Designing a small binder for an OmpR/PhoB-type domain

A lone valine sits among arginines on a helix of the target, an OmpR/PhoB-type domain-containing protein, making a small greasy spot on a positively charged surface. The binder that covers it is a 64-residue miniprotein of three helices. All structures here are predicted, and every verdict on binding is computed from those models rather than measured.

Target sequence: MLEPVHISKTEFEGSDWQELLEEEGIEAILVERLEELDSLTPEEAPNIAVLDMAVLTASDMQECVERCSSLKLPTIALVPQNLVSALNIRLELDDFVSSPPNSEELVTRVKQVLWRTRSEQSDDIIRVGDLLINPSSYEVVLRGRRVNLRYKEYELLRLLATNPGRVYTRDALLSTIWGYDYFGGTRTVDVHIRRLRSKIEDAEHPYIETIWNVGYRFRDVSGA

Starting binder sequence: MTLRERVQRAQERIDRAARAARERGEEYDFDSPIDEDYYILLAGDDGEDSAEYQSMLARLERRQ

That valine is the target's Val191, and its neighbours include Arg187, His192, Arg194 and Arg195. The binder's first helix lies against the target's Phe183 and Arg187, the following loop passes Trp212 and Arg194, and the second helix crosses Val191 toward Trp178 and Arg150. Each variant is made from the baseline, the best design so far, and compared with it. All mutations are in the binder, and all residues numbered above 64 belong to the target.

Variant 1. D45S shortens an acidic side chain on the binder's second helix. Asp45 rests against the target's Lys152 and hydrogen bonds to Trp178 and His192. The mutation is expected to reduce affinity. The model finds no reliable placement for the binder, so there are no new contacts to read. Serine may be unable to replace the aspartate's hydrogen bonds in this particular sequence, but that is a guess. The starting design remains the baseline.

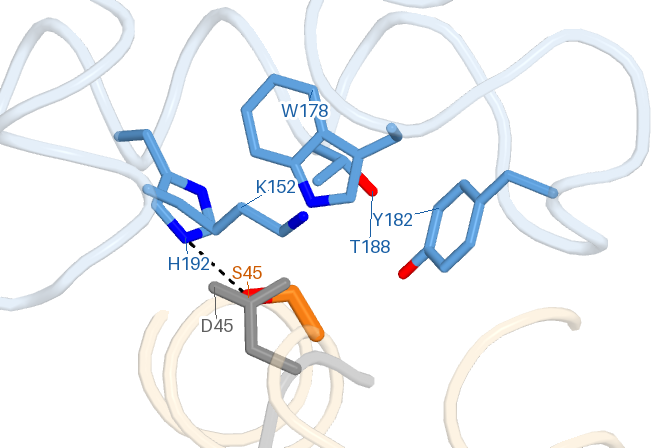
D45S near the target's Lys152, Trp178 and His192, with the old side chain in gray, the new one in orange and target residues in blue. In every panel, a dashed line is a polar contact in that particular model; the text goes by what most predictions agree on, which may be fewer bonds.

Variant 2. D46E lengthens the next residue, an aspartate that forms a salt bridge with the target's Arg150. Predicted affinity is essentially unchanged. Glu46 keeps that bridge, packs against Arg150 and also pairs with Arg195, while the backbone of the binder's Asp45 gains a hydrogen bond to Tyr182. Either acid seems to satisfy this basic patch, and the extra contacts bring no evident benefit. Asp46 stays.

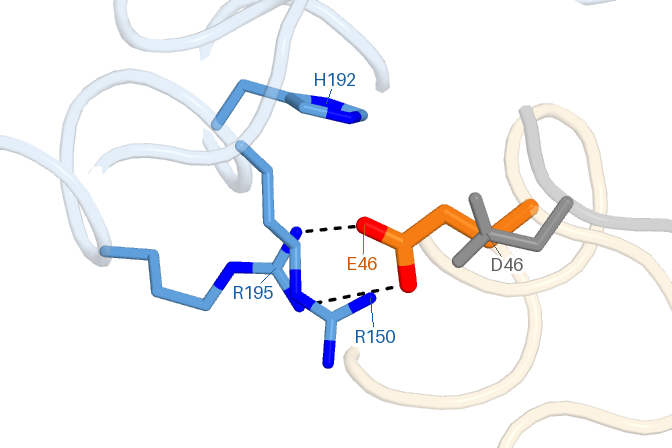
D46E with the target's Arg150, His192 and Arg195.

Variant 3. In the binder's loop, Phe30 lies against the target's Arg187 and Asp190, and F30Q exchanges its ring for a polar amide. This change is expected to reduce affinity, and the complex can no longer be modelled with confidence. An aromatic ring offers a broad, rigid face to an arginine side chain, which a flexible glutamine probably cannot match. Phe30 is kept.

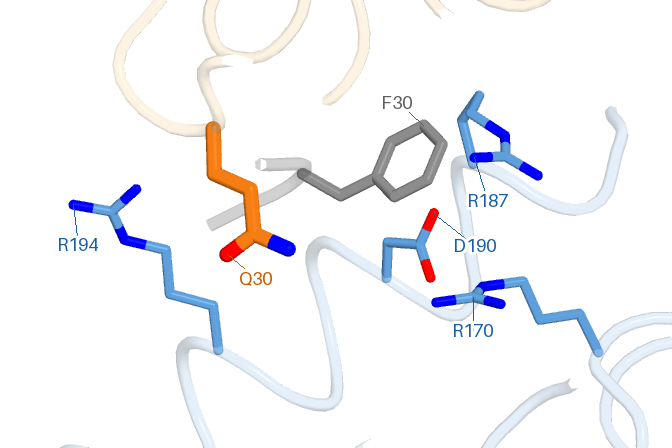
F30Q, laid onto the earlier design's pose, with the target's Arg170, Arg187, Asp190 and Arg194.

Variant 4. P33I replaces a loop proline that only grazes the target's Arg194. The substitution is expected to enhance affinity. Ile33 hydrogen bonds to Arg194 through its backbone. Proline's ring restricts the main chain, so removing it may let the loop settle more favorably against the arginine; nothing here shows that the isoleucine side chain itself matters. P33I joins the baseline.

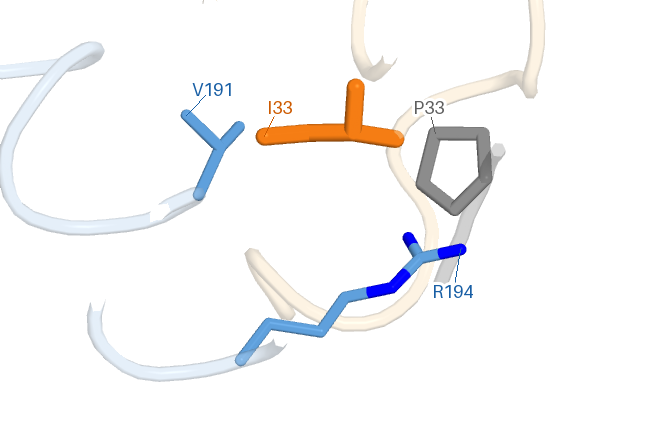
P33I beside the target's Val191 and Arg194.

Variant 5. Tyr38, on the binder's second helix, packs against both Val191 and Arg194 of the target. Y38L puts a smaller, aliphatic residue there. A reduction in affinity is expected. Leu38 still meets Val191 but no longer Arg194. The loop's backbone hydrogen bond to that arginine shifts from Asp31 to Phe30, and packing is lost between Phe30 and Arg170 and between Asp46 and Arg150. The likely lesson is that the ring spans valine and arginine together, so the baseline keeps it.

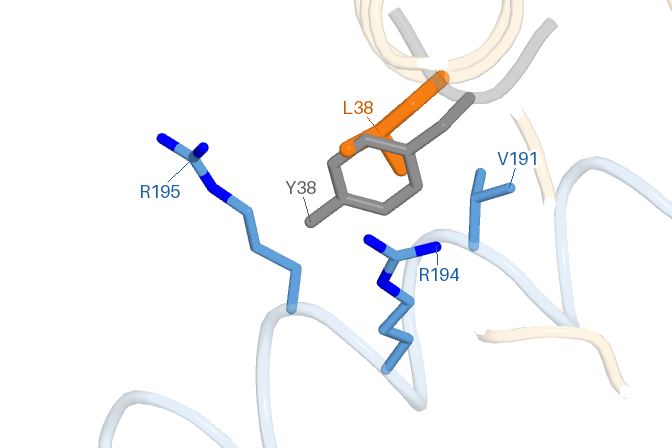
Y38L with the target's Val191, Arg194 and Arg195.

Variant 6. One turn along the helix, L42A trims a leucine that touches the target's Val191, His192 and Arg195. The mutation is expected to reduce affinity sharply. Ala42 retains contact with Arg195 and makes a backbone hydrogen bond to Arg150, but leaves Val191 and His192. Ile33 also loses its bond to Arg194, and new contacts from the binder's Leu3, Phe30 and Tyr38 do not compensate. A methyl group probably leaves a gap in the middle of the interface. Leu42 stays.

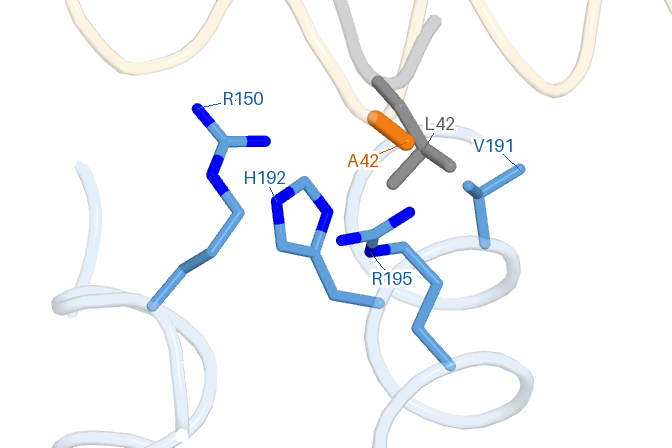
L42A with the target's Arg150, Val191, His192 and Arg195.

Variant 7. D45S returns, now in a binder carrying P33I. Here Asp45 packs against the target's Lys152, Trp178 and His192 and hydrogen bonds to the latter two. This time the mutation is expected to enhance affinity. Ser45 packs on Trp178, keeps the hydrogen bond to it, and bonds to Tyr182 through its backbone. In the binder's loop, the backbones of Glu26 and Phe30 gain bonds to Trp212 and Arg194, respectively. Only P33I separates this sequence from variant 1, so perhaps the altered loop steadies the binder enough for a smaller residue to fit closely. The contacts do not settle the cause of the reversal. The baseline becomes P33I/D45S.

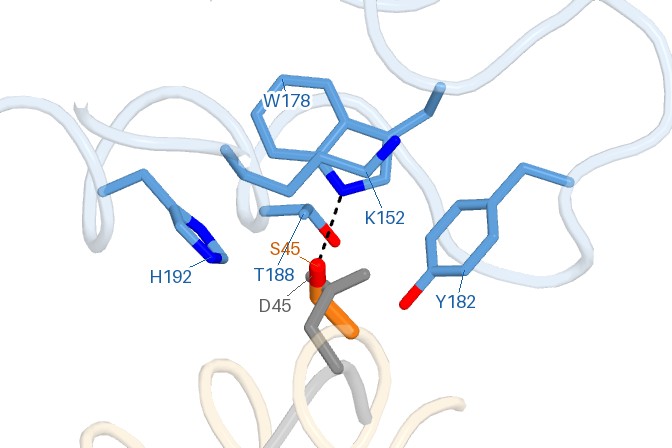
D45S with the target's Lys152, Trp178, Tyr182 and His192.

Variant 8. Y38I puts a beta-branched residue in place of the tyrosine lying across the target's Val191 and Arg194. Affinity is expected to fall steeply. Like leucine, Ile38 touches only the valine. The binder's Asp31 gains a salt bridge with Arg194, while Gln11 loses its hydrogen bond to the backbone of Arg187. Both aliphatic replacements miss the arginine, which suggests that hydrophobicity alone is insufficient here. The tyrosine is retained.

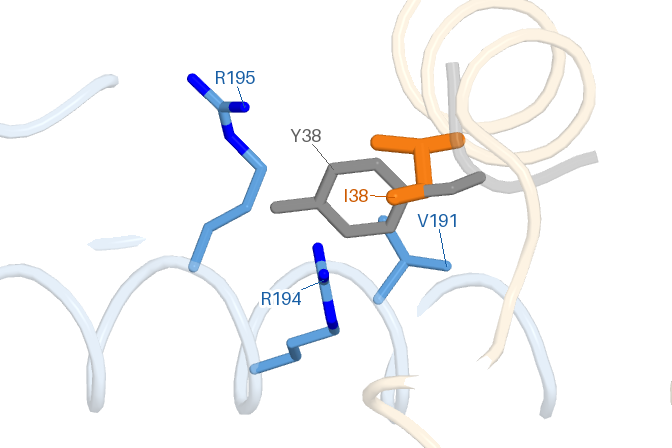
Y38I with the target's Val191, Arg194 and Arg195.

Variant 9. Leu41, also on the second helix, fits against the target's Arg187 and Val191, and L41Y enlarges it to an aromatic ring. A large reduction in affinity is expected. No dependable bound arrangement emerges from the model. The space may be too tight for tyrosine, although without a trustworthy structure a clash is only an inference. The baseline keeps Leu41.

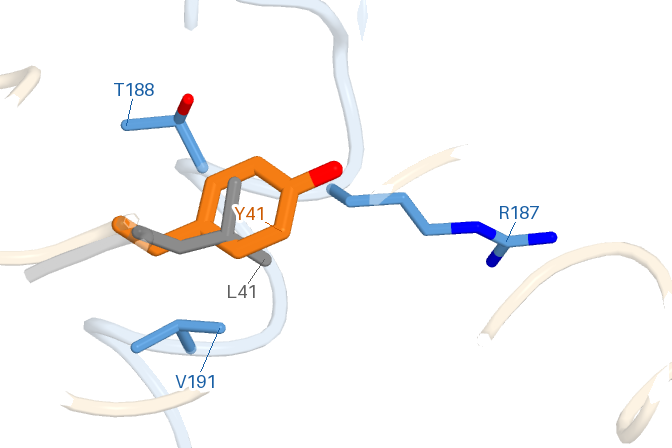
L41Y with the target's Arg187, Thr188 and Val191.

Variant 10. E27K reverses the charge of a binder loop residue that rests on the target's Trp212. Little change in affinity is expected. Lys27 rests on the same ring, though the neighbouring Glu26 loses its backbone hydrogen bond to it. The contact probably relies on the side chain's hydrocarbon stretch, which both residues have. The mutation is not carried forward.

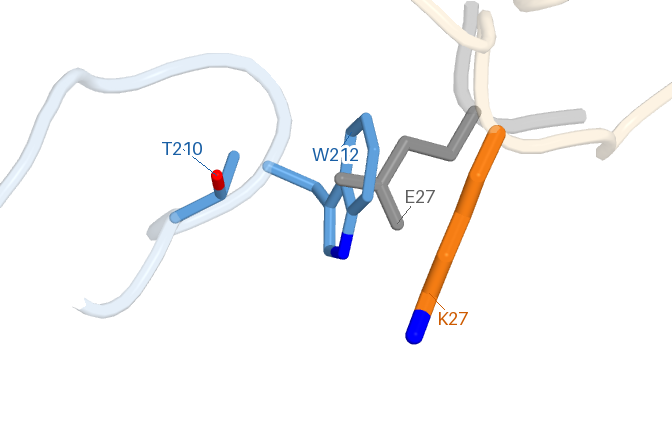
E27K beside the target's Thr210 and Trp212.

Variant 11. E27R places arginine at the same position, where the glutamate leans on the target's Trp212. Predicted affinity again holds level. Arg27 packs on the tryptophan, Glu26 loses the same hydrogen bond, and the binder's Arg22 comes to rest against Asn213. This edge of the site appears to accept a long side chain of either charge. Glu27 remains.

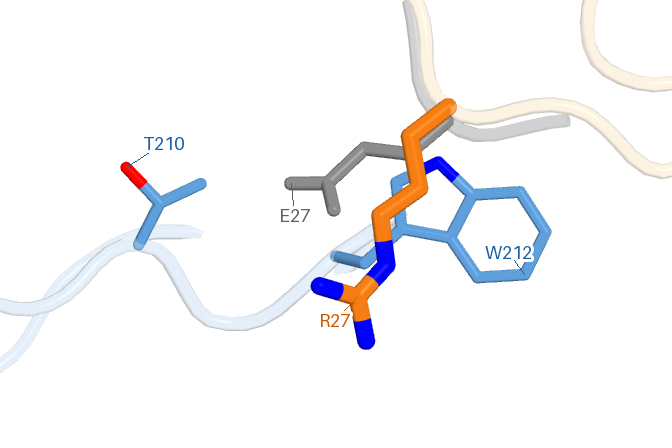
E27R beside the target's Thr210 and Trp212.

Variant 12. On the binder's first helix, Ile14 packs against the target's Arg187, and I14L swaps it for its isomer. The swap is expected to leave affinity about the same. Leu14 makes the same contact, presumably because it offers a similar nonpolar surface. Farther off, Phe30 stops touching Arg170, and Ser45 loses its packing on Trp178 and its bond to Tyr182; the contacts do not explain why this costs so little. Ile14 is kept.

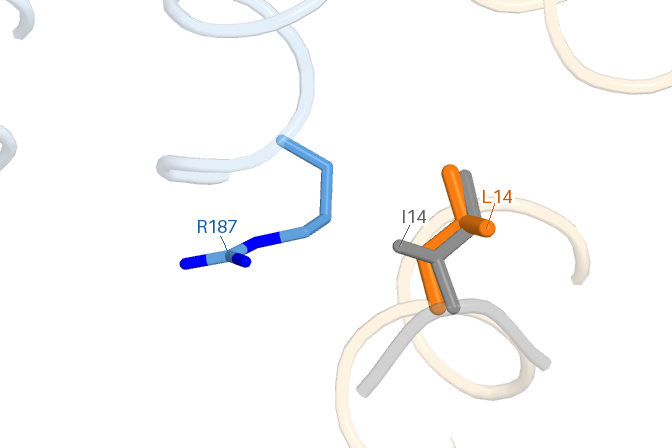
I14L against the target's Arg187.

Variant 13. R22K changes a first-helix arginine that just brushes the target's Asn213. No appreciable shift in affinity is predicted. Lys22 packs against Asn213, but the charge is the same and this peripheral contact probably contributes little. The baseline is unchanged.

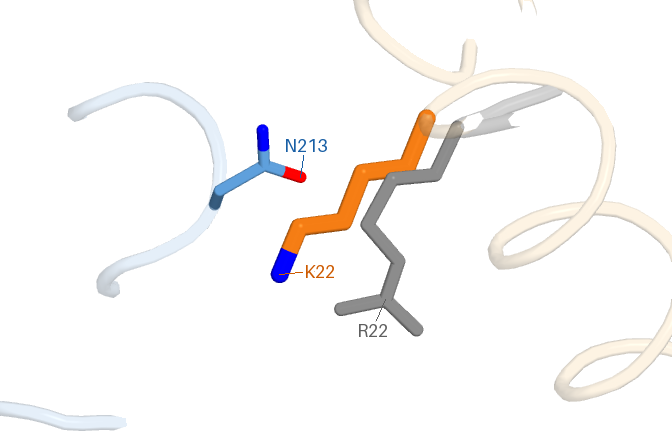
R22K near the target's Asn213.

Variant 14. D46G removes the side chain that packs against the target's Arg150 and forms a salt bridge with it. This is expected to reduce affinity greatly. Gly46 has no lasting contact with the target. The binder's Gln11, Glu26 and Phe30 also lose interactions with Arg187, Trp212 and Arg170, respectively, despite new packing at Phe183 and Gly184. Since glutamate is tolerated, the missing negative charge is a likely cause, though glycine may also loosen the helix. Asp46 is retained.

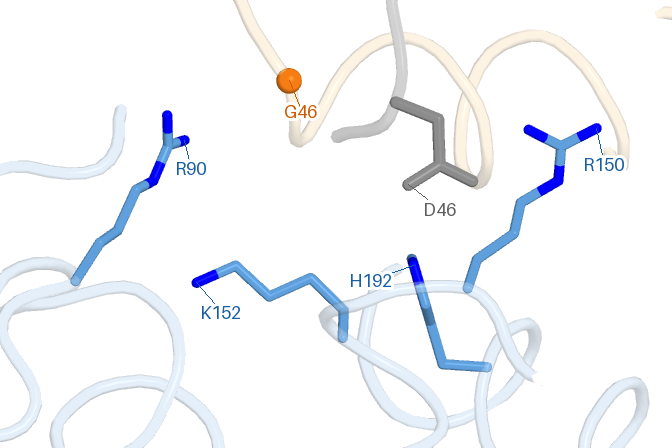
D46G with the target's Arg90, Arg150, Lys152 and His192.

Variant 15. The binder's Asp31 hydrogen bonds through its backbone to the target's Arg194, and D31R makes this loop position positive. The expected result is reduced affinity. Arg31 makes only glancing contact with Arg194, and Ile33 loses its bond to that residue as well. On the second helix, Gly44 loses a backbone bond to Tyr182, and Ser45 switches its hydrogen bond from Trp178 to His192. Repulsion between the arginines plausibly displaces the loop. Asp31 stays.

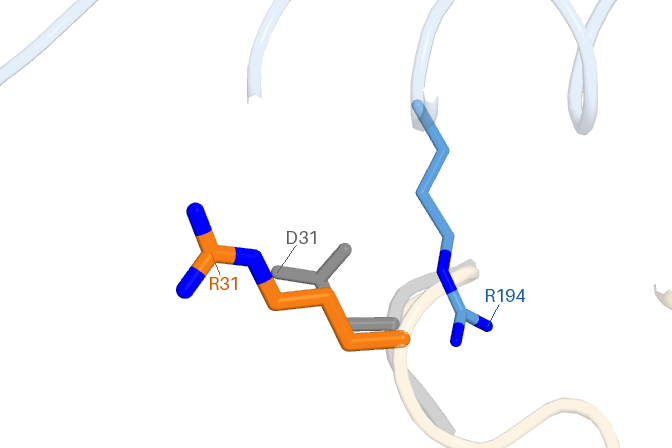
D31R beside the target's Arg194.

The best design overall is variant 7, carrying P33I/D45S. Its interface is modelled with confidence, and it is expected to have much higher affinity than the starting design.

Final binder sequence: MTLRERVQRAQERIDRAARAARERGEEYDFDSIIDEDYYILLAGSDGEDSAEYQSMLARLERRQ

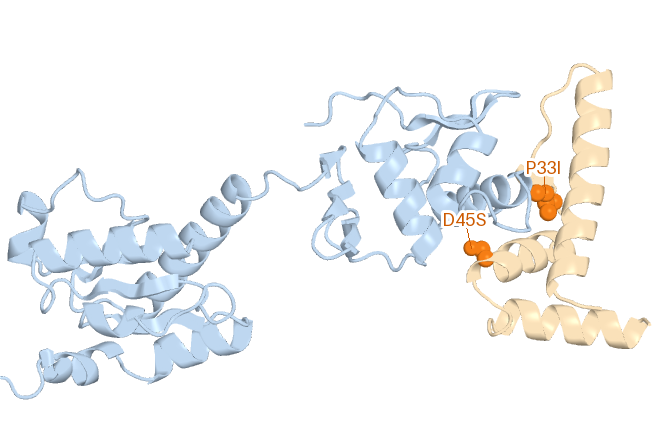
The final complex, with the target in pale blue, the binder in pale orange and the side chains that differ from the start as orange spheres.

The predictions favor a fitted hydrophobic centre over the target's Val191: leucines at binder positions 41 and 42, and a tyrosine at 38 that also reaches Arg194. They disfavor enlarging 41 to tyrosine, shrinking 42 to alanine or making 38 aliphatic. Against the target's Arg187, they favor phenylalanine at binder position 30 and accept isoleucine or leucine at 14.

Around that centre, the predictions favor an acid at binder position 46 for the target's Arg150, and a loop whose backbone can hydrogen bond to Arg194, with aspartate at 31 and isoleucine in place of proline at 33. Glycine at 46 and arginine at 31 are best avoided. Serine at 45, facing the target's Trp178, is favored only alongside P33I, while binder positions 22 and 27 tolerate the long, charged side chains tried there.